Q: The target is the R subunit of a type I restriction enzyme from Fibrobacteraceae, possibly just one domain of it: MTKLDEILTANNFSNHDLVEMLPVNLNHKMVQKARLGKKPVPKHTQDLILQALNKLLLQNAAEVEGKVAKQYKRVEVFGNDEVASA

The starting binder is a nanobody of 121 residues: EVQLVESGGGLVQPGGSLTLSCAASGSSVSSLVMAWYRQAPGKKRELVAGIFSSGGTFYMDSVKGRFTISRDNAKNSVYLQMNSLRAEDTAVYYCTAVDNDPPPGEPAQYWGQGTLVTVSS

The two are predicted to dock like this:
């Protein structure tokens, strides 16, 4: 289970909720592939998903009194790019 | 500790324009996620627009095309240019900053005191 999948599940966010934050740049398939984690997510897609996630968290915090709009860094969601090379 | 001071609110006619300013101290705006929220009397607080530390901007649908957020790193400030104002834009506007790695004992999110925007004939 990817960290992205854990975050979305814990916040009760759907793929649609995330896509609606950047609907020109993201689609359901991109989000689903990133949640499953079967293949590495390209850095550009990581950036798009990260932007969408952080925007969605800001929106969600407006709707829930007292909630802090946590903002994730790339490494917190997708890990370091210092994975040992083959 | 981050401090945020909003300014630029006031009374304006429908169709008019205002620029809100949010001056930050205690941290660089380039390292924070900066956003504007608003709250009308009797309504829930709502997100308006924001700018990520990367410089990427976003807008909620109700203001897209009418509002523009910008950042001036030299003045450590964020601006909300509001055009084509409508009565439903009347609210107290709050600047907020999110620091995902705050110093020990500091909160992750800071708020300004708010600035009132009234759009009325």
């Amino acid at each position: 289970m990817t960290k992205l999948d854990e975050i979305l599940t814990a916040n009760n966010f759907s793929n649609h909720d995330l896509v609606e934050m950047l609907p020109v740049n993201l689609n359901h398939k991109m989000v689903q592939k990133a949640r499953l984690g079967k293949k590495p997510v390209p850095k550009h897609t990581q950036d798009l998903i990260l932007q969408a996630l952080n925007k969605l968290l800001l929106q969600n915090a407006a709707e829930v009194e007292g909630k802090v709009a946590k903002q994730y860094k790339r490494v917190e969601v997708f890990g370091n790019d210092e994975v040992a090379s083959a | 500790e981050v401090q945020l001071v909003e300014s630029g609110g006031g009374l304006v006619q429908p169709g008019g324009s205002l620029t809100l300013s949010c001056a930050a101290s205690g941290s660089s705006v380039s390292s924070l996620v900066m956003a504007w929220y608003r709250q009308a009397p009797g309504k829930k607080r709502e997100l308006v627009a924001g700018i990520f530390s990367s410089g990427g901007t976003f807008y909620m649908d109700s203001v897209k095309g009418r509002f523009t957020i910008s950042r001036d790193n030299a003045k450590n400030s964020v601006y909300l240019q509001m055009n084509s104002l409508r009565a439903e834009d009347t609210a107290v506007y709050y600047c907020t900053a999110v620091d995902n790695d705050p110093p020990p004992g500091e909160p992750a999110q800071y708020w300004g005191q708010g600035t009132l925007v009234t759009v009325s004939s």

Where do they meet?

A: The site comprises a helical stretch of the target, from Gln51 to Ala62, and a loop from Lys67 to Tyr72. The binder's framework and CDR2 face the helix, while CDR1 and CDR3 reach the loop. Numbering is sequential along each chain, with no antibody scheme. However plausible they seem, the structures and binding effects are all computed, not measured.

Q: Call the best binder so far the template, and compare each variant with it. What does the mutation Phe52Met do to predicted binding?

A: Decline. Phe52, in CDR2, rests against Asn54 and Lys55 of the target helix. With methionine, the binder has no reliable placement, so one can only infer that a flexible chain substitutes poorly for the flat ring.

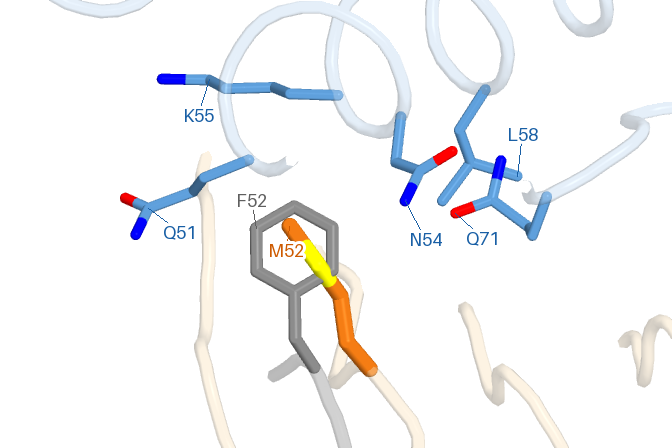
Phe52Met near target Asn54 and Lys55, with the old side chain gray, the new one orange and target residues blue. Each close-up shows one of several predicted models, with close polar atoms joined by dashes; some don't hold up in repeat predictions, and the text doesn't count them.

Q: Briefly, how does Phe52Thr change binding?

A: It erodes predicted binding. Again the bound arrangement is uncertain. Threonine is short and polar, and probably cannot cover target Asn54 and Lys55 as phenylalanine does.

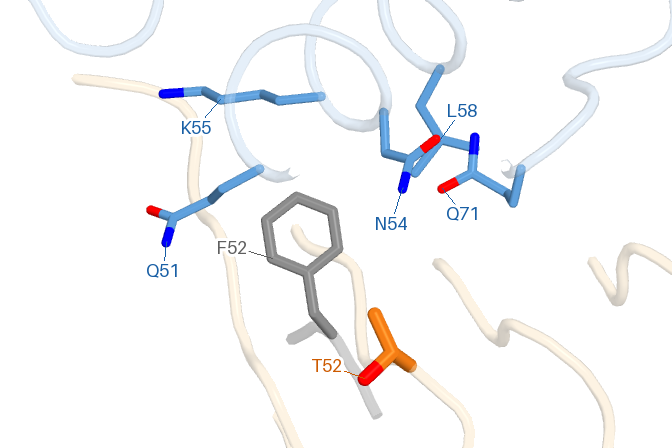
Phe52Thr beside target Asn54, Lys55 and Leu58.

Q: Do Pro103Lys and Ala108Lys together improve affinity?

A: No, predicted affinity drops. In the template's CDR3, Pro103 has no lasting contact and Ala108 only grazes target Val68. The variant cannot be placed with confidence, and those sparse contacts do not explain why. Added positive charge may be unwelcome near a target loop bearing Lys67 and Lys70.

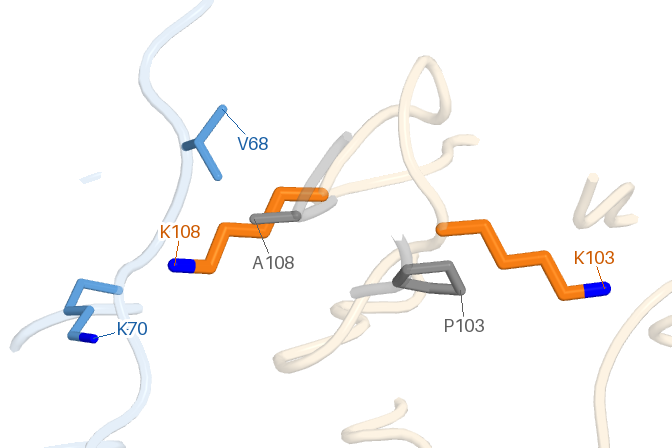
Pro103Lys and Ala108Lys with target Val68 and Lys70.

Q: Does Phe58Tyr with Ala108Tyr confer better recognition of the target?

A: No, modelled recognition worsens greatly. Phe58, in CDR2, lies against target Lys55 and Leu58. The mutations add a hydroxyl to that ring and a bulky side chain near target Val68. No dependable complex emerges, and either change could be responsible.

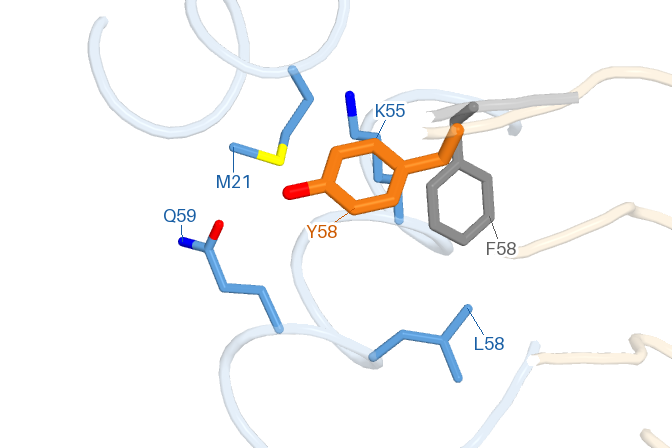
Phe58Tyr, laid onto the earlier design's pose, near target Lys55, Leu58 and Gln59.

Q: Rate Asn100Gln plus Gln109Phe as positive, negative or null for affinity.

A: Strongly negative, by prediction. Both CDR3 residues hydrogen-bond to the target's backbone, Asn100 at Gln71 and Gln109 at Ala69. Glutamine holds its amide one carbon farther out than asparagine, and phenylalanine has none. Both bonds may suffer, though the variant's position is too uncertain to tell.

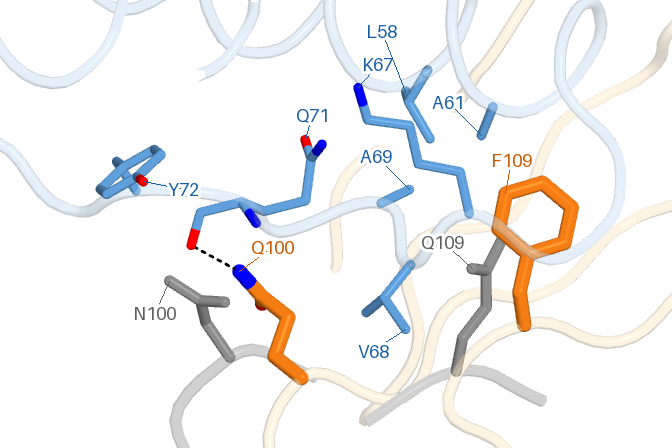
Asn100Gln and Gln109Phe around target Val68, Ala69 and Gln71.

Q: Compared with the template, does the variant with Asn100Trp and Asp101Tyr bind better?

A: No, computed binding declines steeply. Binder Asn100 both packs against and hydrogen-bonds to target Gln71, whereas its neighbour Asp101 merely brushes target Lys73. The variant finds no convincing fit, perhaps because two large rings crowd a spot suited to a small amide.

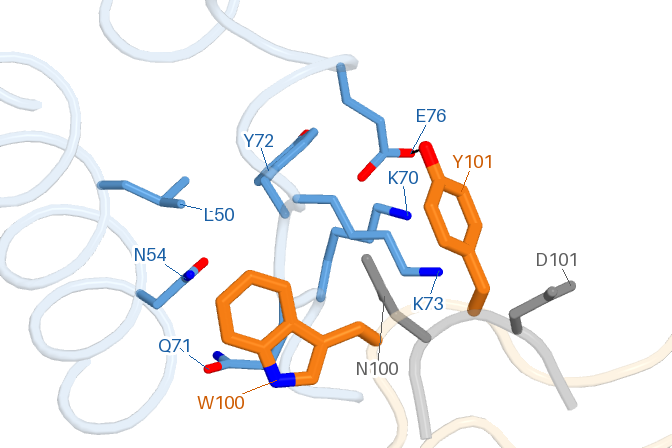
Asn100Trp and Asp101Tyr beside target Gln71, Tyr72 and Lys73.

Q: Give me a verdict on the predicted consequence of Gln109Met.

A: Improvement. This CDR3 position gives up its hydrogen bond to the backbone of target Ala69 and instead nestles against target Ala61, Val68 and Ala69. Those side chains are nonpolar, so flexible, hydrophobic methionine plausibly gains more by covering them than glutamine gains from a bond that water can also supply. This variant becomes the template.

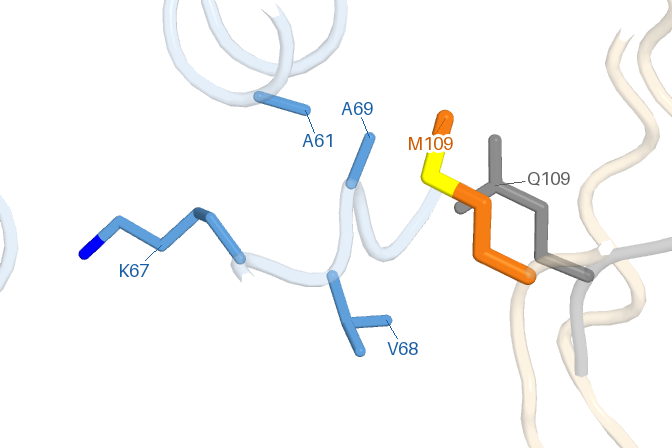
Gln109Met with target Ala61, Val68 and Ala69.

Q: What do Phe52Tyr and Asn100Ser do together?

A: They severely erode predicted binding. In this template, Phe52 meets target Gln51 and Asn54, and Asn100 still holds the backbone of target Gln71. The variant has no trustworthy placement. Serine may be too short for that bond, or tyrosine's hydroxyl may fit badly; the pair cannot separate these explanations.

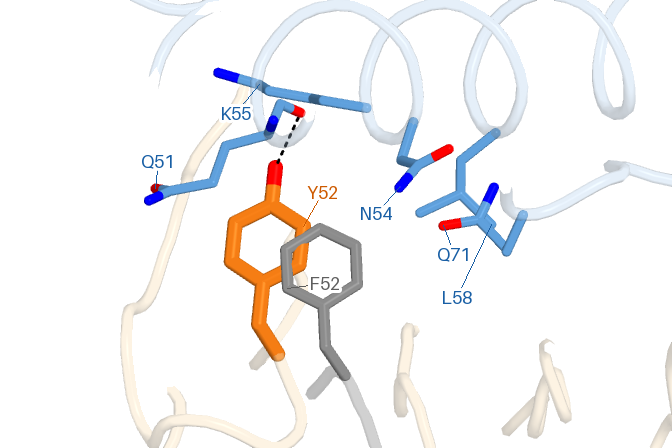
Phe52Tyr near target Gln51, Asn54 and Lys55.

Q: Does combining Val33Thr with Thr57Ile improve affinity?

A: Yes, predicted affinity improves. In CDR1, threonine keeps valine's branched shape and its contact with target Gln71, while adding a hydroxyl that may suit that polar neighbour. In CDR2, position 57 goes from no stable contact to a faint one with target Gln51. These small differences do not show which mutation helps, and both join the template.

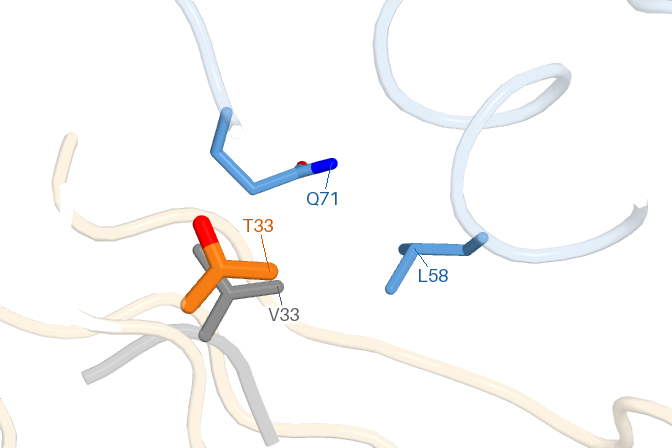
Val33Thr beside target Leu58 and Gln71.

Q: Do Ser54Asp and Tyr59Thr give improved recognition?

A: Yes, modelled recognition improves. The contacts offer no explanation: in CDR2, position 54 stays without a steady partner and position 59 only skims target Lys55 either way, while binder Met109 loses its contact with target Ala69. A negative charge might complement this lysine-rich site from a distance, but that is conjecture. Both mutations are carried forward.

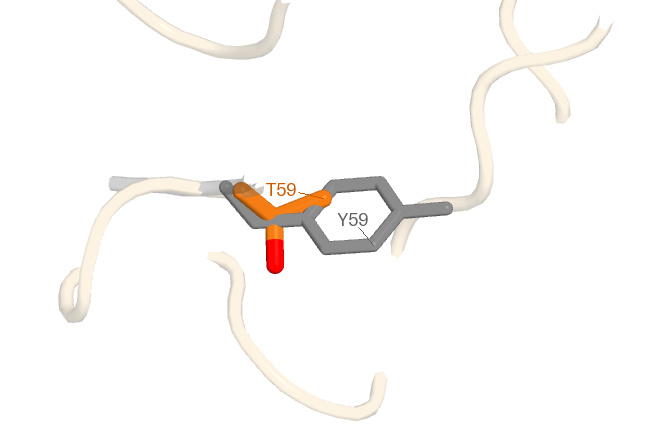
Tyr59Thr, with no target residue close enough to be drawn.

Q: Is Phe52Gln with Asn100Tyr positive, negative or null for affinity?

A: Heavily negative, the prediction says. Where Phe52 leans on target Asn54, glutamine scarcely reaches target Asn54 and Gln71. Tyr100 spreads across target Gln71, Tyr72 and Lys73 but lacks asparagine's hydrogen bond to the backbone. Elsewhere, binder Thr33 loses target Leu58, and Met109 trades target Val68 for Ala69. Touching more of the loop apparently does not make up for these losses.

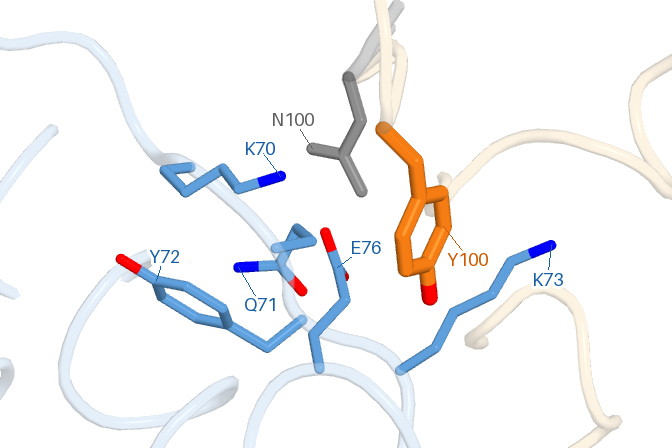
Asn100Tyr with target Gln71, Tyr72 and Lys73.

Q: Against the template, is binding better with Thr33Val and Met109Gln?

A: No, predicted binding falls a long way. Both mutations restore starting residues. Val33 keeps target Gln71 but lacks the contact Thr33 now makes with target Leu58. Gln109 recovers its bond to the backbone of target Ala69, at the cost of packing against target Ala61 and Val68. Binder Arg45 also gains a hydrogen bond to the backbone of target Ala61. As with Gln109Met alone, nonpolar packing here seems worth more than extra hydrogen bonds.

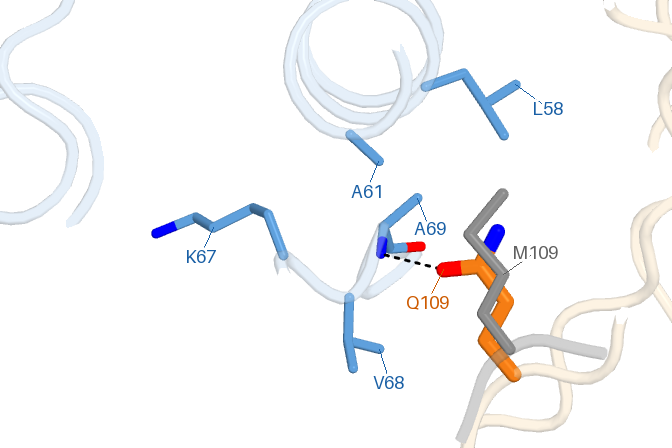
Met109Gln near target Ala61, Val68 and Ala69.

Q: Sum up the expected binding consequence of Phe58Asp with Thr59Tyr.

A: A large decline. Asp58 hydrogen-bonds to target Gln51 and lies against it and target Lys55, but no longer covers target Leu58. The backbone of binder Tyr59 bonds to target Lys55. Meanwhile, binder Phe52 picks up target Leu58 and Gln71, Met60 loses target Lys55, and Met109 loses target Val68. A likely reading is that the new polar contacts cannot replace a ring against leucine, though restoring Tyr59 may also contribute.

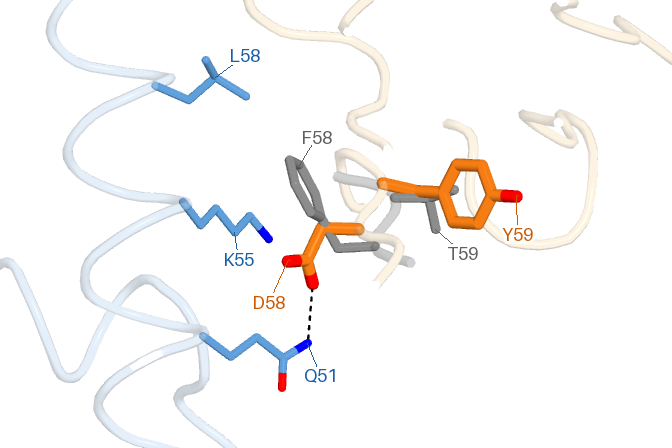
Phe58Asp and Thr59Tyr with target Gln51, Lys55 and Leu58.

Q: How, in short, does Pro103Gly change binding?

A: It leaves predicted binding about as it is. Neither residue keeps a contact with the target, and this part of CDR3 seems to tolerate glycine's flexibility. The template retains proline.

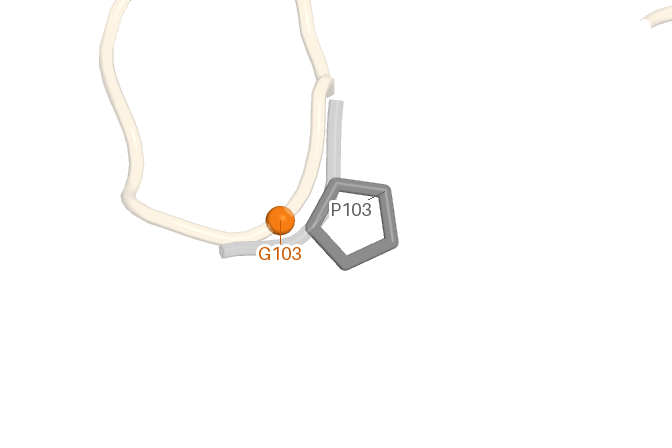
Pro103Gly, with no target residue near enough to appear.

Q: Does Phe58Ser raise the binder's affinity?

A: No, computed affinity drops sharply. Serine still meets target Lys55 but misses target Leu58. Once more, binder Phe52 gains target Leu58 and Gln71 while Met60 loses target Lys55. This single mutation isolates the importance of Phe58, whose ring probably shields the target's leucine and the hydrocarbon stem of its lysine from water.

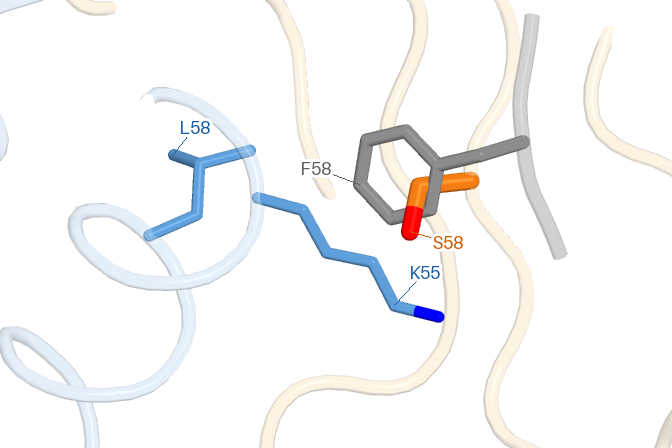
Phe58Ser beside target Lys55 and Leu58.

Q: Does Ala108Tyr on its own improve recognition?

A: No, predicted recognition worsens. Tyrosine turns alanine's glancing touch on target Val68 into real packing, but binder Met109 loses its own contact with that valine. The two neighbours appear to compete for one small surface, and the exchange does not pay.

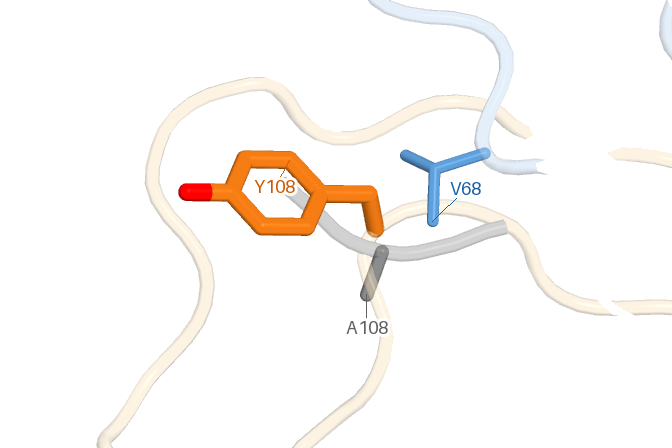
Ala108Tyr next to target Val68.

Q: How would you rate Ala35Phe with Met109Gly for affinity: positive, negative or null?

A: Very negative, as modelled. Ala35, in CDR1, only just reaches target Leu58, and there may be no room for a ring. Glycine removes the side chain that covers target Ala61 and Val68. The variant's placement is unresolved, and neither mutation can be singled out.

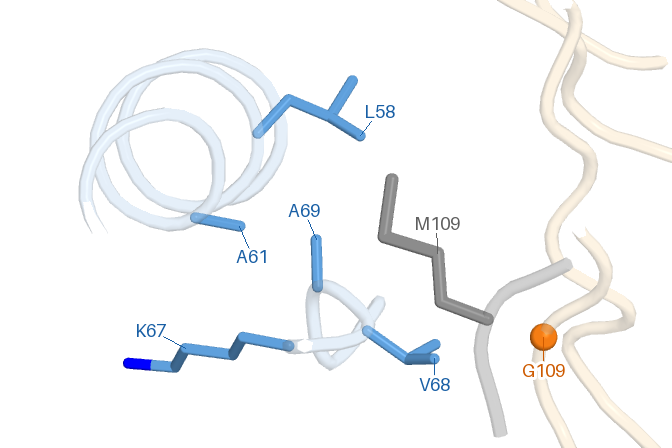
Met109Gly with target Ala61, Val68 and Ala69.

Q: Which design comes out best overall?

A: The template carrying Val33Thr, Ser54Asp, Thr57Ile, Tyr59Thr and Gln109Met. It is predicted to bind far better than the starting nanobody, with a confidently modelled interface. Its sequence is: EVQLVESGGGLVQPGGSLTLSCAASGSSVSSLTMAWYRQAPGKKRELVAGIFSDGGIFTMDSVKGRFTISRDNAKNSVYLQMNSLRAEDTAVYYCTAVDNDPPPGEPAMYWGQGTLVTVSS

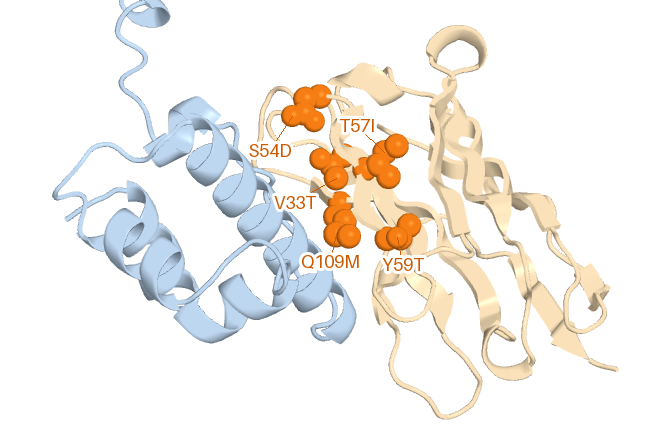
The whole final complex, with the target pale blue, the binder pale orange and the side chains that differ from the start as orange spheres.

Q: What does this target want from a binder?

A: Along the helix, the predictions favor aromatic and hydrophobic cover. Binder Phe58 lies over target Lys55 and Leu58, and Phe52 over target Asn54; every variant replacing either ring fares worse. The framework adds Leu47, Met60 and Tyr37, which also hydrogen-bonds to the backbone of target Leu58, though no variant tests these three.

Along the loop, they favor a compact amide, Asn100, bonded to the backbone of target Gln71, although its replacements all come paired with other mutations. Binder Val98 and Pro107 add packing, and small, branched Thr33 spans target Leu58 and Gln71. Position 109 does better with flexible, nonpolar methionine against target Ala61 and Val68 than with hydrogen-bonding glutamine. Binder Thr33 with Ile57, and Asp54 with Thr59, are favored as pairs, with their individual roles unresolved.

The predictions argue against small polar residues at binder positions 52 and 58, a bulky ring at 108, and lysines at 103 and 108 together. Above all, they discourage gaining a hydrogen bond or a new contact at the expense of the existing packing on target Leu58 and Val68.